The target is a MobA-like NTP transferase domain-containing protein from Verrucomicrobiota; the sequence used here may be a single domain of it. Its binding site combines a loop with a neighbouring helix end and the loop that follows that helix.

Target sequence: MMQYLDNNSFFPESKISSNHGKDICEAVILAGGKSSRMGKDKCSLTLSGRTLLDHTKEALLSAGFDPQVIVNDLLPNLGPIGGVVTALQKTKRHCVMFLGCDMPFLSGRLLNDFFEMAMQADTAIFSKHFKGFGFPFLIYCNELVKVQEQISTGEFSLQLLAKKLSARPWLPSKLFESQLFNINSPEDFIEAKRRIRDR

Starting design, a 74-residue minibinder: GSEELRERIFEGAREHEDPAERVRFVMASISAAYGQPFPPETVEVLANIYGQHGLTDENLRRLIRNLAEAAERQ

The two are predicted to dock like this:
């Protein structure tokens, strides 16, 4: 059976138009890892009938990115930096924008505002929260050596990586504050369900 | 306890001059102590990183601590 696709997707001008500057950037979701404080893989938890991973993919799609997912990274025992090394070693793009799945309320608009600031800065950009640097963050491929250098210190935290890269902070506007809610515990998951219910 | 194990691993690793071999020794020792093997590709990626960037005694201790703590959480 031949599947028929509506195949007018080859409009070069409209494709270029809809993806302003995004061709140089790979969007990667770090979904690897084992049990969390939640007792199972966090990305597979469901919220409003969709997994946390699906919520993250939807945000990226609405921002005009083609999301890539890393489940099995080259350094699975080192936390998110293992996924960073994996993506930077494999990508054919100039930079990589990284997301986790612990922020299911991120919007495409937030991601576009982050990306636009990141493209103006020529350096690594990390979102800055009151507790430190986190997702989303963007690293240029020519920084791979510095990422490896951080690994060689034996310290694998994203906080120290951001410092190694001399990352500039992206401070989300107050309009985005509610989208920055993280799910790190069962209590957070209960609160996330409450927020969906009260919308 | 676990501090004695980490110190034994540190002393054993220092018997190798090559940073890559130190990393391979550390990872084999952690794997044996905790019964949780590392994928061979992970061992070689880490060994190559340290072989290229060097490995001070201070960073060797950090590597041992962080790998052991990760193994304990499993």
């Amino acid at each position: 059976m031949m599947q028929y696709l509506d195949n007018n997707s080859f409009f070069p001008e409209s494709k270029i138009s809809s993806n302003h500057g995004k061709d140089i950037c790979e969007a990667v979701i770090l979904a690897g890892g084992k049990s969390s404080r939640m007792g199972k893989d966090k990305c597979s938890l469901t919220l409003s009938g969709r997994t946390l991973l699906d919520h993250t993919k939807e945000a990226l799609l609405s921002a005009g990115f083609d999301p890539q997912v890393i489940v099995n990274d080259l350094l699975p025992n080192l936390g998110p930096i293992g996924g960073v090394v994996t993506a930077l070693q494999k990508t054919k793009r100039h930079c990589v924008m990284f997301l986790g799945c612990d922020m299911p309320f991120l919007s495409g608009r937030l991601l576009n505002d982050f990306f636009e600031m990141a493209m103006q800065a020529d350096t690594a950009i990390f979102s800055k929260h009151f507790k430190g640097f986190g997702f989303p963050f963007l690293i240029y491929c020519n920084e791979l050596v510095k990422v490896q250098e951080q690994i060689s210190t034996g310290e694998f935290s994203l906080q120290l990586l951001a410092k190694k890269l001399s990352a500039r902070p992206w401070l989300p506007s107050k309009l985005f504050e509610s989208q920055l809610f993280n799910i790190n515990s069962p209590e957070d998951f209960i609160e996330a369900k409450r927020r969906i219910r009260d919308r | 306890g676990s501090e004695e194990l980490r110190e034994r691993i540190f002393e054993g690793a220092r018997e190798h001059e090559d940073p890559a071999e130190r990393v391979r020794f550390v990872m084999a020792s952690i794997s044996a102590a905790y019964g949780q093997p590392f994928p061979p590709e992970t061992v070689e990626v880490l060994a190559n990183i340290y072989g290229q960037h060097g490995l001070t005694d201070e960073n060797l201790r950090r590597l041992i601590r962080n790998l052991a703590e990760a193994a304990e959480r499993q």

At the start, binder helix 3 runs from the target's Leu74 loop to the helix end around Gln148 and Ser152, while binder helix 4 follows the target's Thr153 to Phe156. All structures and outcomes here are computed, not measured. Each round makes substitutions in the parent, meaning the best design so far, and is judged against it.

## Round 1: Asn59Asp

Asn59Asp on the binder leaves predicted affinity far below the parent's. Asn59, on helix 4, hydrogen-bonds to the backbone of target Ser152 and rests against Thr153. With aspartate, the binder cannot be placed reliably. An amide can donate a hydrogen bond to a backbone carbonyl and a carboxylate cannot, which may explain why so small a change costs so much. The starting design remains the parent.

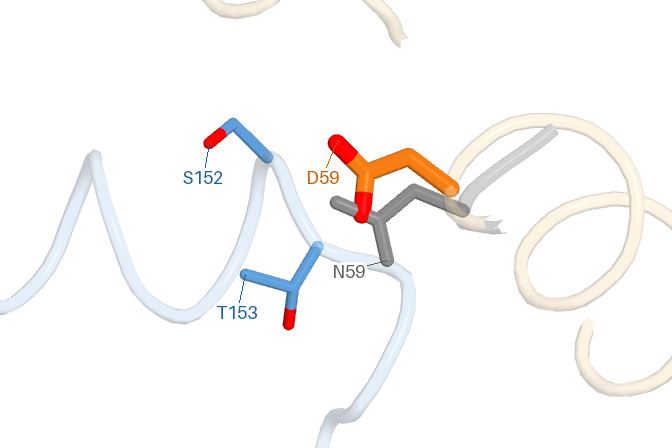
Asn59Asp beside target Ser152 and Thr153, with the old side chain in gray, the new one in orange and target residues in blue. Dashes in these pictures mark polar contacts in a single prediction; the discussion ignores those that don't recur across predictions.

## Round 2: Tyr50Phe

With Tyr50Phe, the binder is predicted to hold the target more tightly. Tyr50, on helix 3, hydrogen-bonds to the backbone of target Ile151 and Gly154 and touches Ser152. Phenylalanine gives up those bonds and packs against Ile151 and Ser152.

Elsewhere, binder Leu63 gains target Phe156 and binder Ala70 gains Asn77 and Leu78, while helix 3 loses some contacts with the Leu74 loop. Removing the hydroxyl may let helix 4 settle closer, or spare the cost of burying a polar group. Tyr50Phe is carried forward.

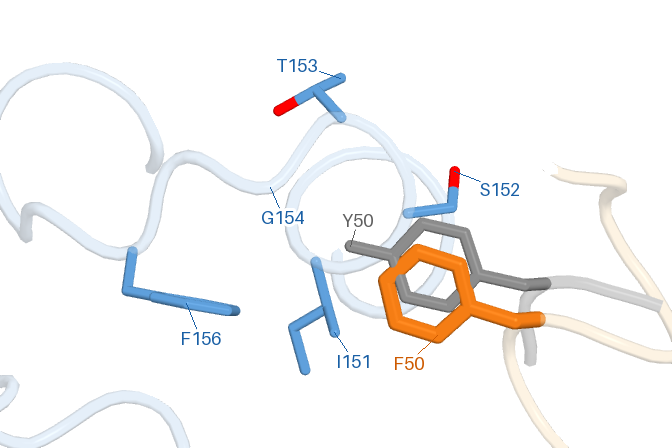
Tyr50Phe with target Ile151, Ser152, Thr153, Gly154 and Phe156.

## Round 3: Val45Thr + Asn66Tyr

Modelled binding, given Val45Thr + Asn66Tyr, drops sharply. On helix 3, threonine touches target Leu74 just as valine does. On helix 4, Tyr66 keeps the contact with target Phe156 but trades asparagine's hydrogen bond to the Gly154 backbone for bonds to the backbone of Asn77 and Leu78.

Binder Arg65 loses its salt bridge to target Glu155, and binder Ala70 and Arg73 let go of target Asn77. The bulky ring may unseat helix 4, though the more polar residue at 45 could share the blame. Neither substitution is kept.

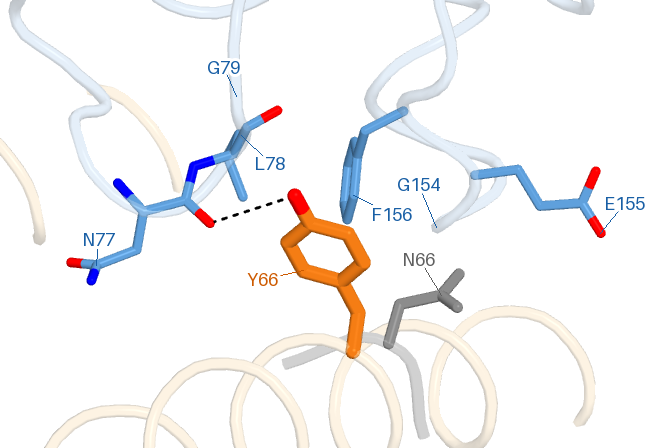
Asn66Tyr between target residues Asn77 to Gly79 and Gly154 to Phe156.

## Round 4: Leu46Trp + Ile49Lys

The Leu46Trp + Ile49Lys variant has much lower computed affinity than the parent. On helix 3, Leu46 lies against target Leu75, and Ile49 against target Gln148 and Ile151. Neither replacement keeps a consistent contact, and the binder docks differently. A very large ring and a charge, introduced together, probably do not fit this largely nonpolar patch. The parent stands.

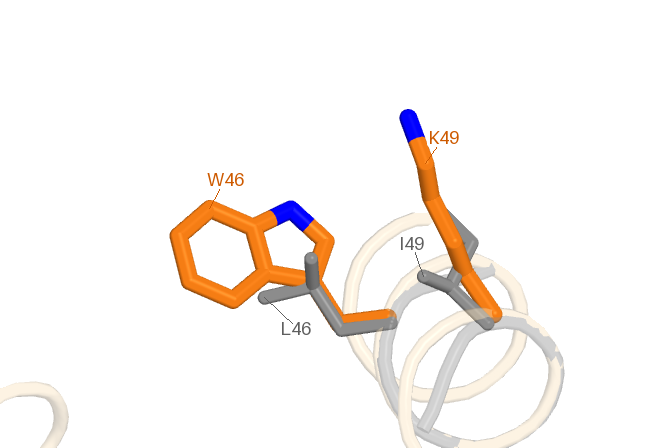
Leu46Trp + Ile49Lys, with the old binder laid onto the new pose and no target residue near enough to draw.

## Round 5: His53Phe + Arg62Asn

With His53Phe + Arg62Asn, the modelled binder grips the target more tightly. Phe53, on helix 3, keeps histidine's contacts with target Gln148, Glu149 and Ser152 and also reaches Val145, a nonpolar partner suited to its ring. On helix 4, Asn62 gives up arginine's salt bridge to target Glu155, stays against Gly154 and Glu155, and hydrogen-bonds to the Thr153 backbone. Binder Ile49 also picks up target Ser152.

The gain could come from the wider packing, the backbone bond or both. Both substitutions join the parent.

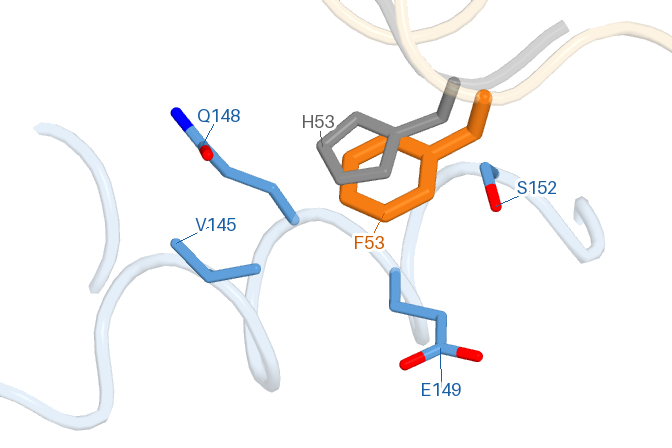
His53Phe with target Val145, Gln148, Glu149 and Ser152.

## Round 6: Leu46Val + Asn66Arg

Binding, given Leu46Val + Asn66Arg, is predicted to drop. The shorter Val46 still touches target Leu75. Arg66 stays against target Phe156 and forms a salt bridge with Glu155, replacing asparagine's hydrogen bonds to Glu155 and the Gly154 backbone. Binder Ala70 and Arg73 lose target Leu78 and Asn77, respectively. A salt bridge may be a poor exchange for the backbone bond, although the valine's effect cannot be separated. The pair is discarded.

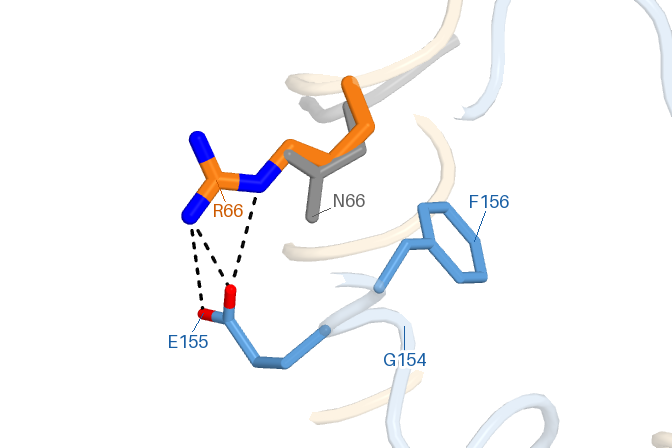
Asn66Arg next to target Gly154, Glu155 and Phe156.

## Round 7: Phe50Leu + Asn59Leu

Phe50Leu + Asn59Leu greatly decreases predicted affinity relative to the parent. Both original residues meet target Ser152, Phe50 by packing and Asn59 through its bond to the backbone. The variant yields no trustworthy complex, so its contacts are unknown. A leucine side chain cannot hydrogen-bond, which fits the explanation from round 1, but losing the ring at 50 may also matter. The parent is unchanged.

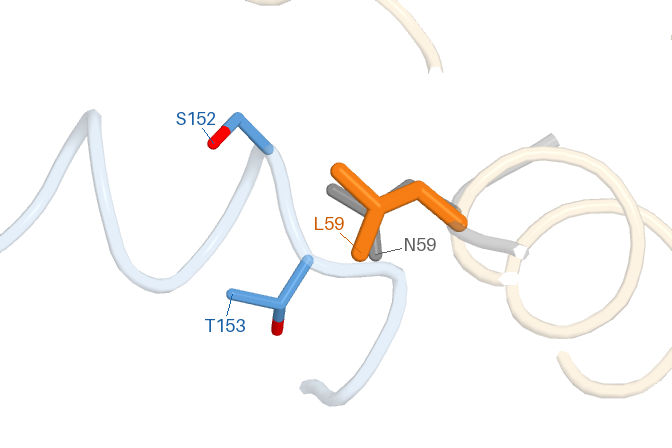
Asn59Leu beside target Ser152 and Thr153.

## Round 8: Tyr34Leu + Val45Phe

With Tyr34Leu + Val45Phe, the binder is expected to bind more tightly. Val45 reaches only target Leu74, whereas Phe45 spans Leu74, Leu75, Val85 and Ile151, a hydrophobic cluster linking the two sides of the site. Binder Pro39 and Thr42 gain contacts on the Leu74 loop, while binder Ala70 loses target Asn77.

Position 34, on helix 2, has no persistent target contact before or after. The new ring is therefore the likelier cause, though an indirect effect of Leu34 is not excluded. Both are carried forward.

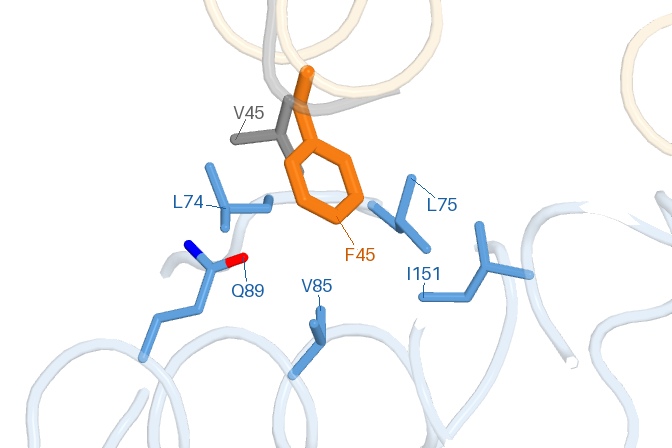
Val45Phe among target Leu74, Leu75, Val85, Gln89 and Ile151.

## Round 9: Phe45Ala + Leu63Lys

Computed binding, given Phe45Ala + Leu63Lys, falls steeply, and no dependable docking emerges. Alanine removes the ring that covers the hydrophobic cluster, and lysine puts a charge where Leu63, on helix 4, meets target Phe156. Either could plausibly undo the interface. Neither is retained.

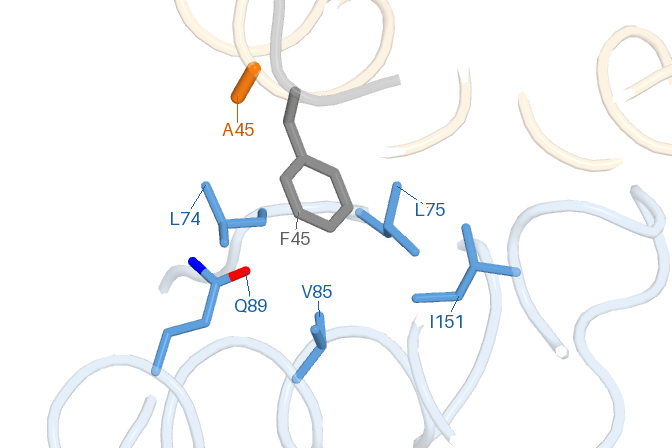
Phe45Ala, with the variant laid onto the parent's pose, near target Leu74, Leu75, Val85, Gln89 and Ile151.

## Round 10: Arg65His + Ala70Met

The Arg65His + Ala70Met variant roughly matches the parent in predicted affinity. Both positions are on helix 4. His65 loses the salt bridge to target Glu155, while Met70 keeps target Leu78 and adds Asn77. Binder Pro39 and Arg73 lose their contacts with target Pro76 and Asn77. Either these interactions matter little or the added packing offsets the losses. The parent stays.

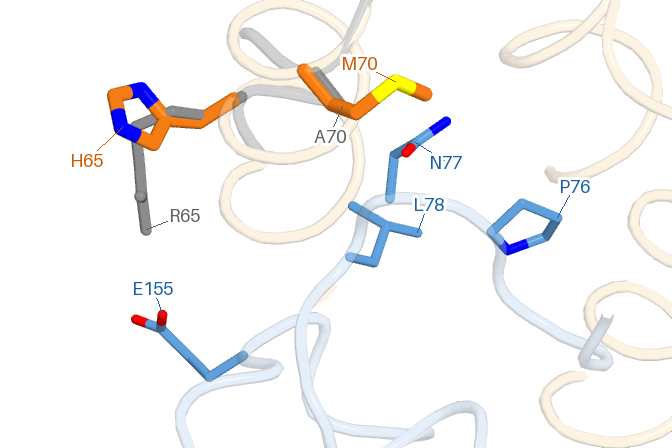
Arg65His + Ala70Met with target Pro76, Asn77, Leu78 and Glu155.

## Round 11: Ile49Gln + Leu67Asp

With Ile49Gln + Leu67Asp, the binder is predicted to bind far less tightly. Gln49 still lies against target Gln148 and Ile151 and makes a backbone hydrogen bond with Ser152. On helix 4, Leu67 packs against target Leu78, but Asp67 only grazes Leu78 and Phe156. Target Phe156 also loses binder Leu63 and meets Leu46 instead. A carboxylate beside these nonpolar side chains is probably costly, and the polarity at 49 may add to the penalty. Both are dropped.

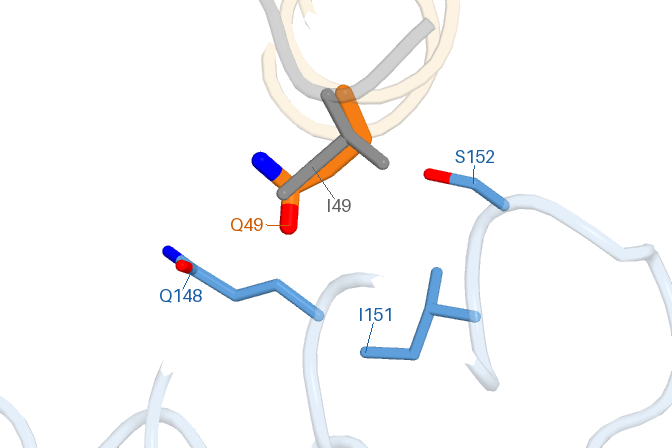
Ile49Gln with target Gln148, Ile151 and Ser152.

## Round 12: Phe45Ile + Asn59Ser

Predicted binding, given Phe45Ile + Asn59Ser, weakens. Ile45 retains only Leu74 of the target's hydrophobic cluster. Ser59 touches target Thr153 but misses the Ser152 backbone, perhaps because it is too short, and binder Leu63 loses target Phe156. Each substitution gives up an interaction, so both may contribute. The parent is kept.

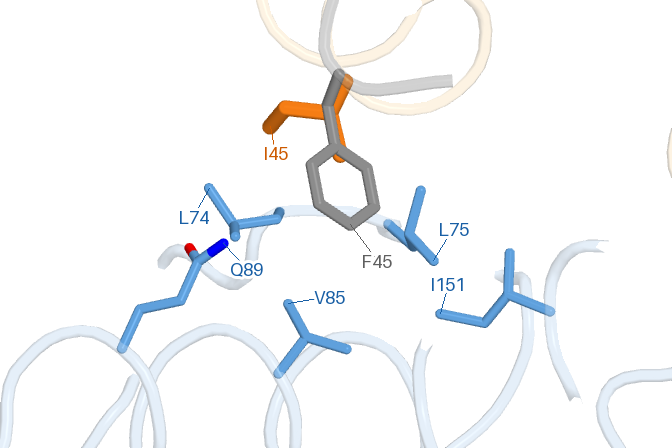
Phe45Ile among target Leu74, Leu75, Val85, Gln89 and Ile151.

## Round 13: Phe45Tyr + Ala70Ser

Phe45Tyr + Ala70Ser leaves computed affinity about equal to the parent's. Tyr45 keeps target Leu74 and Val85, loses Leu75 and Ile151, and hydrogen-bonds to Gln89. Ser70 exchanges packing against target Leu78 for a bond to the backbone of Asn77, a residue that binder Gln74 now also engages. New polar contacts seem to balance the lost nonpolar ones. The variant is not adopted.

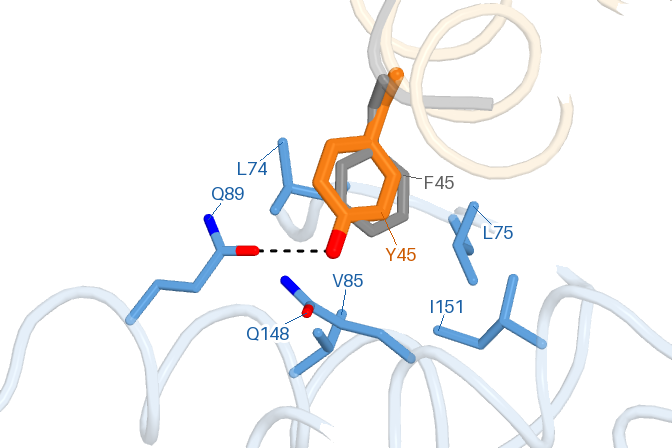
Phe45Tyr with target Leu74, Leu75, Val85, Gln89, Gln148 and Ile151.

## Round 14: Gln52Tyr + Phe53Tyr

With Gln52Tyr + Phe53Tyr, the modelled binder holds on about as tightly as before. Gln52, on helix 3, only brushes target Gln148, and tyrosine there finds no lasting partner. Tyr53 loses target Val145 but stays against Gln148, Glu149 and Ser152 and hydrogen-bonds to Gln148. This partly polar surface appears to accept either ring. The parent does not change.

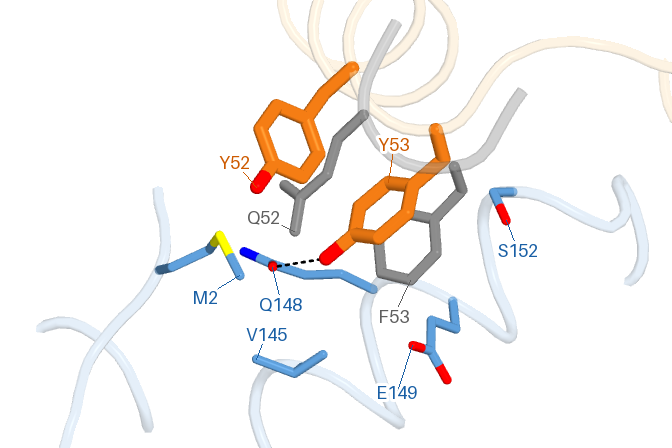
Gln52Tyr + Phe53Tyr with target Met2, Val145, Gln148, Glu149 and Ser152.

## Round 15: Phe45Leu + Asn59Tyr

Binding, given Phe45Leu + Asn59Tyr, is expected to decline. Leu45 covers target Leu74, Leu75 and Val85 but not Ile151. Tyr59 touches target Thr153 without bonding to Ser152, and binder Thr42 loses target Pro76. As in round 12, reduced reach at 45 and a missing backbone bond at 59 are both plausible causes. Neither substitution goes forward.

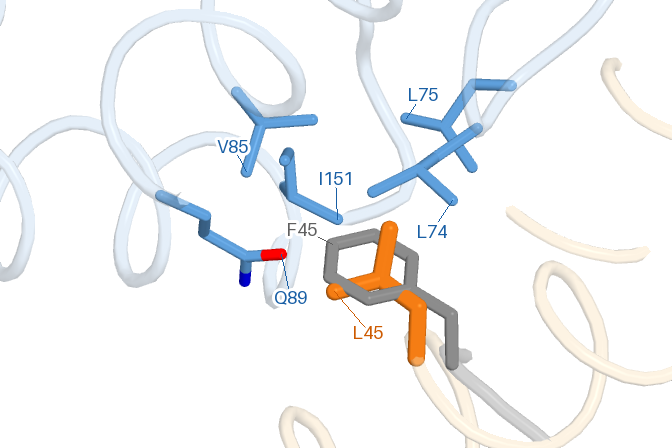
Phe45Leu among target Leu74, Leu75, Val85, Gln89 and Ile151.

## Round 16: Pro39Leu

The Pro39Leu variant has about the same predicted affinity as the parent. Pro39, in the loop before helix 3, rests on target Pro76, which leucine only skims. That this makes little difference suggests a peripheral contact. Proline is retained.

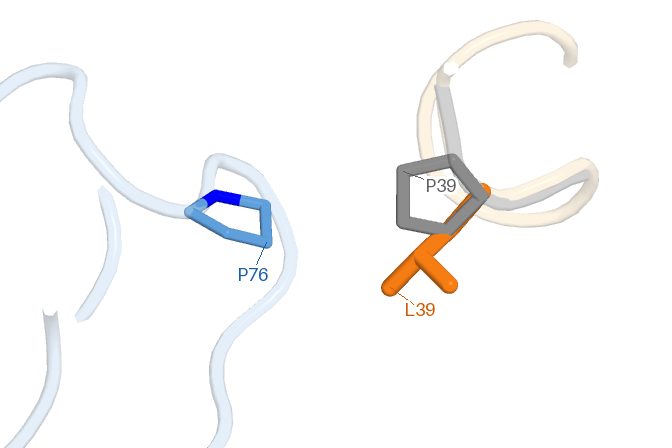
Pro39Leu beside target Pro76.

## Round 17: Ile49Ala

With Ile49Ala, the binder is predicted to bind less tightly. Ile49 packs against target Gln148, Ile151 and Ser152, whereas alanine loses Ile151 and scarcely reaches the others. As the only substitution, it indicates that nonpolar bulk here supports the interface. Isoleucine stays.

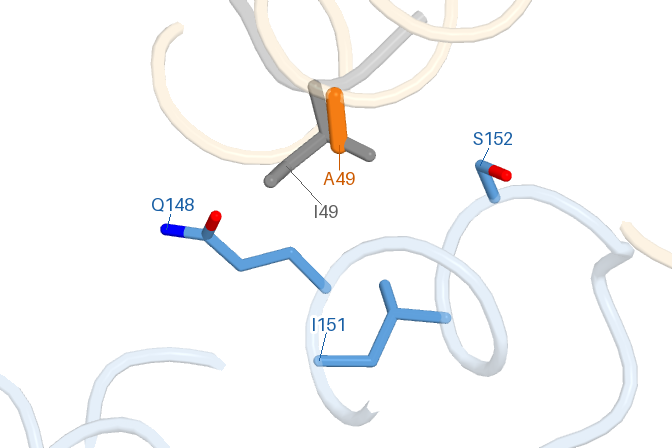
Ile49Ala with target Gln148, Ile151 and Ser152.

## The resulting design

The best design is the one from round 8, carrying Tyr34Leu + Val45Phe + Tyr50Phe + His53Phe + Arg62Asn. Its predicted binding is far better than the starting design's, and its interface is modelled with confidence.

Final sequence: GSEELRERIFEGAREHEDPAERVRFVMASISAALGQPFPPETVEFLANIFGQFGLTDENLRNLIRNLAEAAERQ

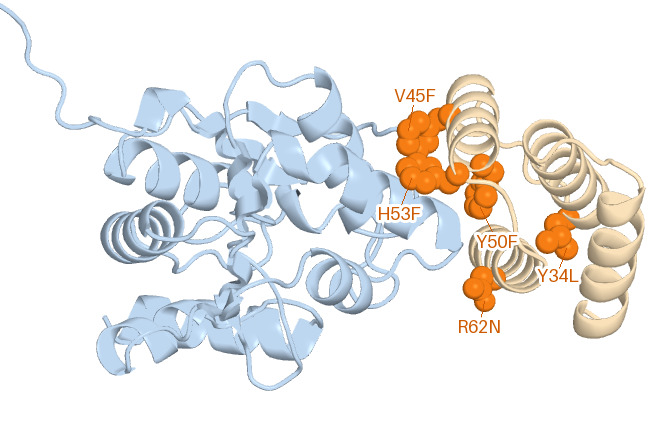
The whole final complex, with the target in pale blue, the binder in pale orange and side chains that differ from the start as orange spheres.

## What this target wants

On binder helix 3, the predictions favor a hydrophobic face rich in aromatic rings. Position 45 suits phenylalanine, which spans target Leu74, Leu75, Val85 and Ile151, and position 53 suits a ring lying along target Gln148 to Ser152. Tyrosine seems tolerated at both, although these positions change only in paired substitutions. Leu46 covers target Leu75. Single substitutions give firmer evidence for isoleucine over alanine at 49 and phenylalanine over tyrosine at 50.

On binder helix 4, they favor asparagines at 59, 62 and 66, hydrogen-bonded to the target backbone at Ser152, Thr153 and Gly154. Asn59 is the best supported, since every variant replacing it fares worse. Binder Leu63 and Leu67 supply nonpolar cover for target Phe156 and Leu78, while positions 39, 52, 65 and 70 look more permissive.

The predictions argue against shrinking binder residues 45 or 49, placing charge at 49, 59, 63 or 67, and replacing the amides at 59 or 66, even with side chains that form new polar contacts of their own.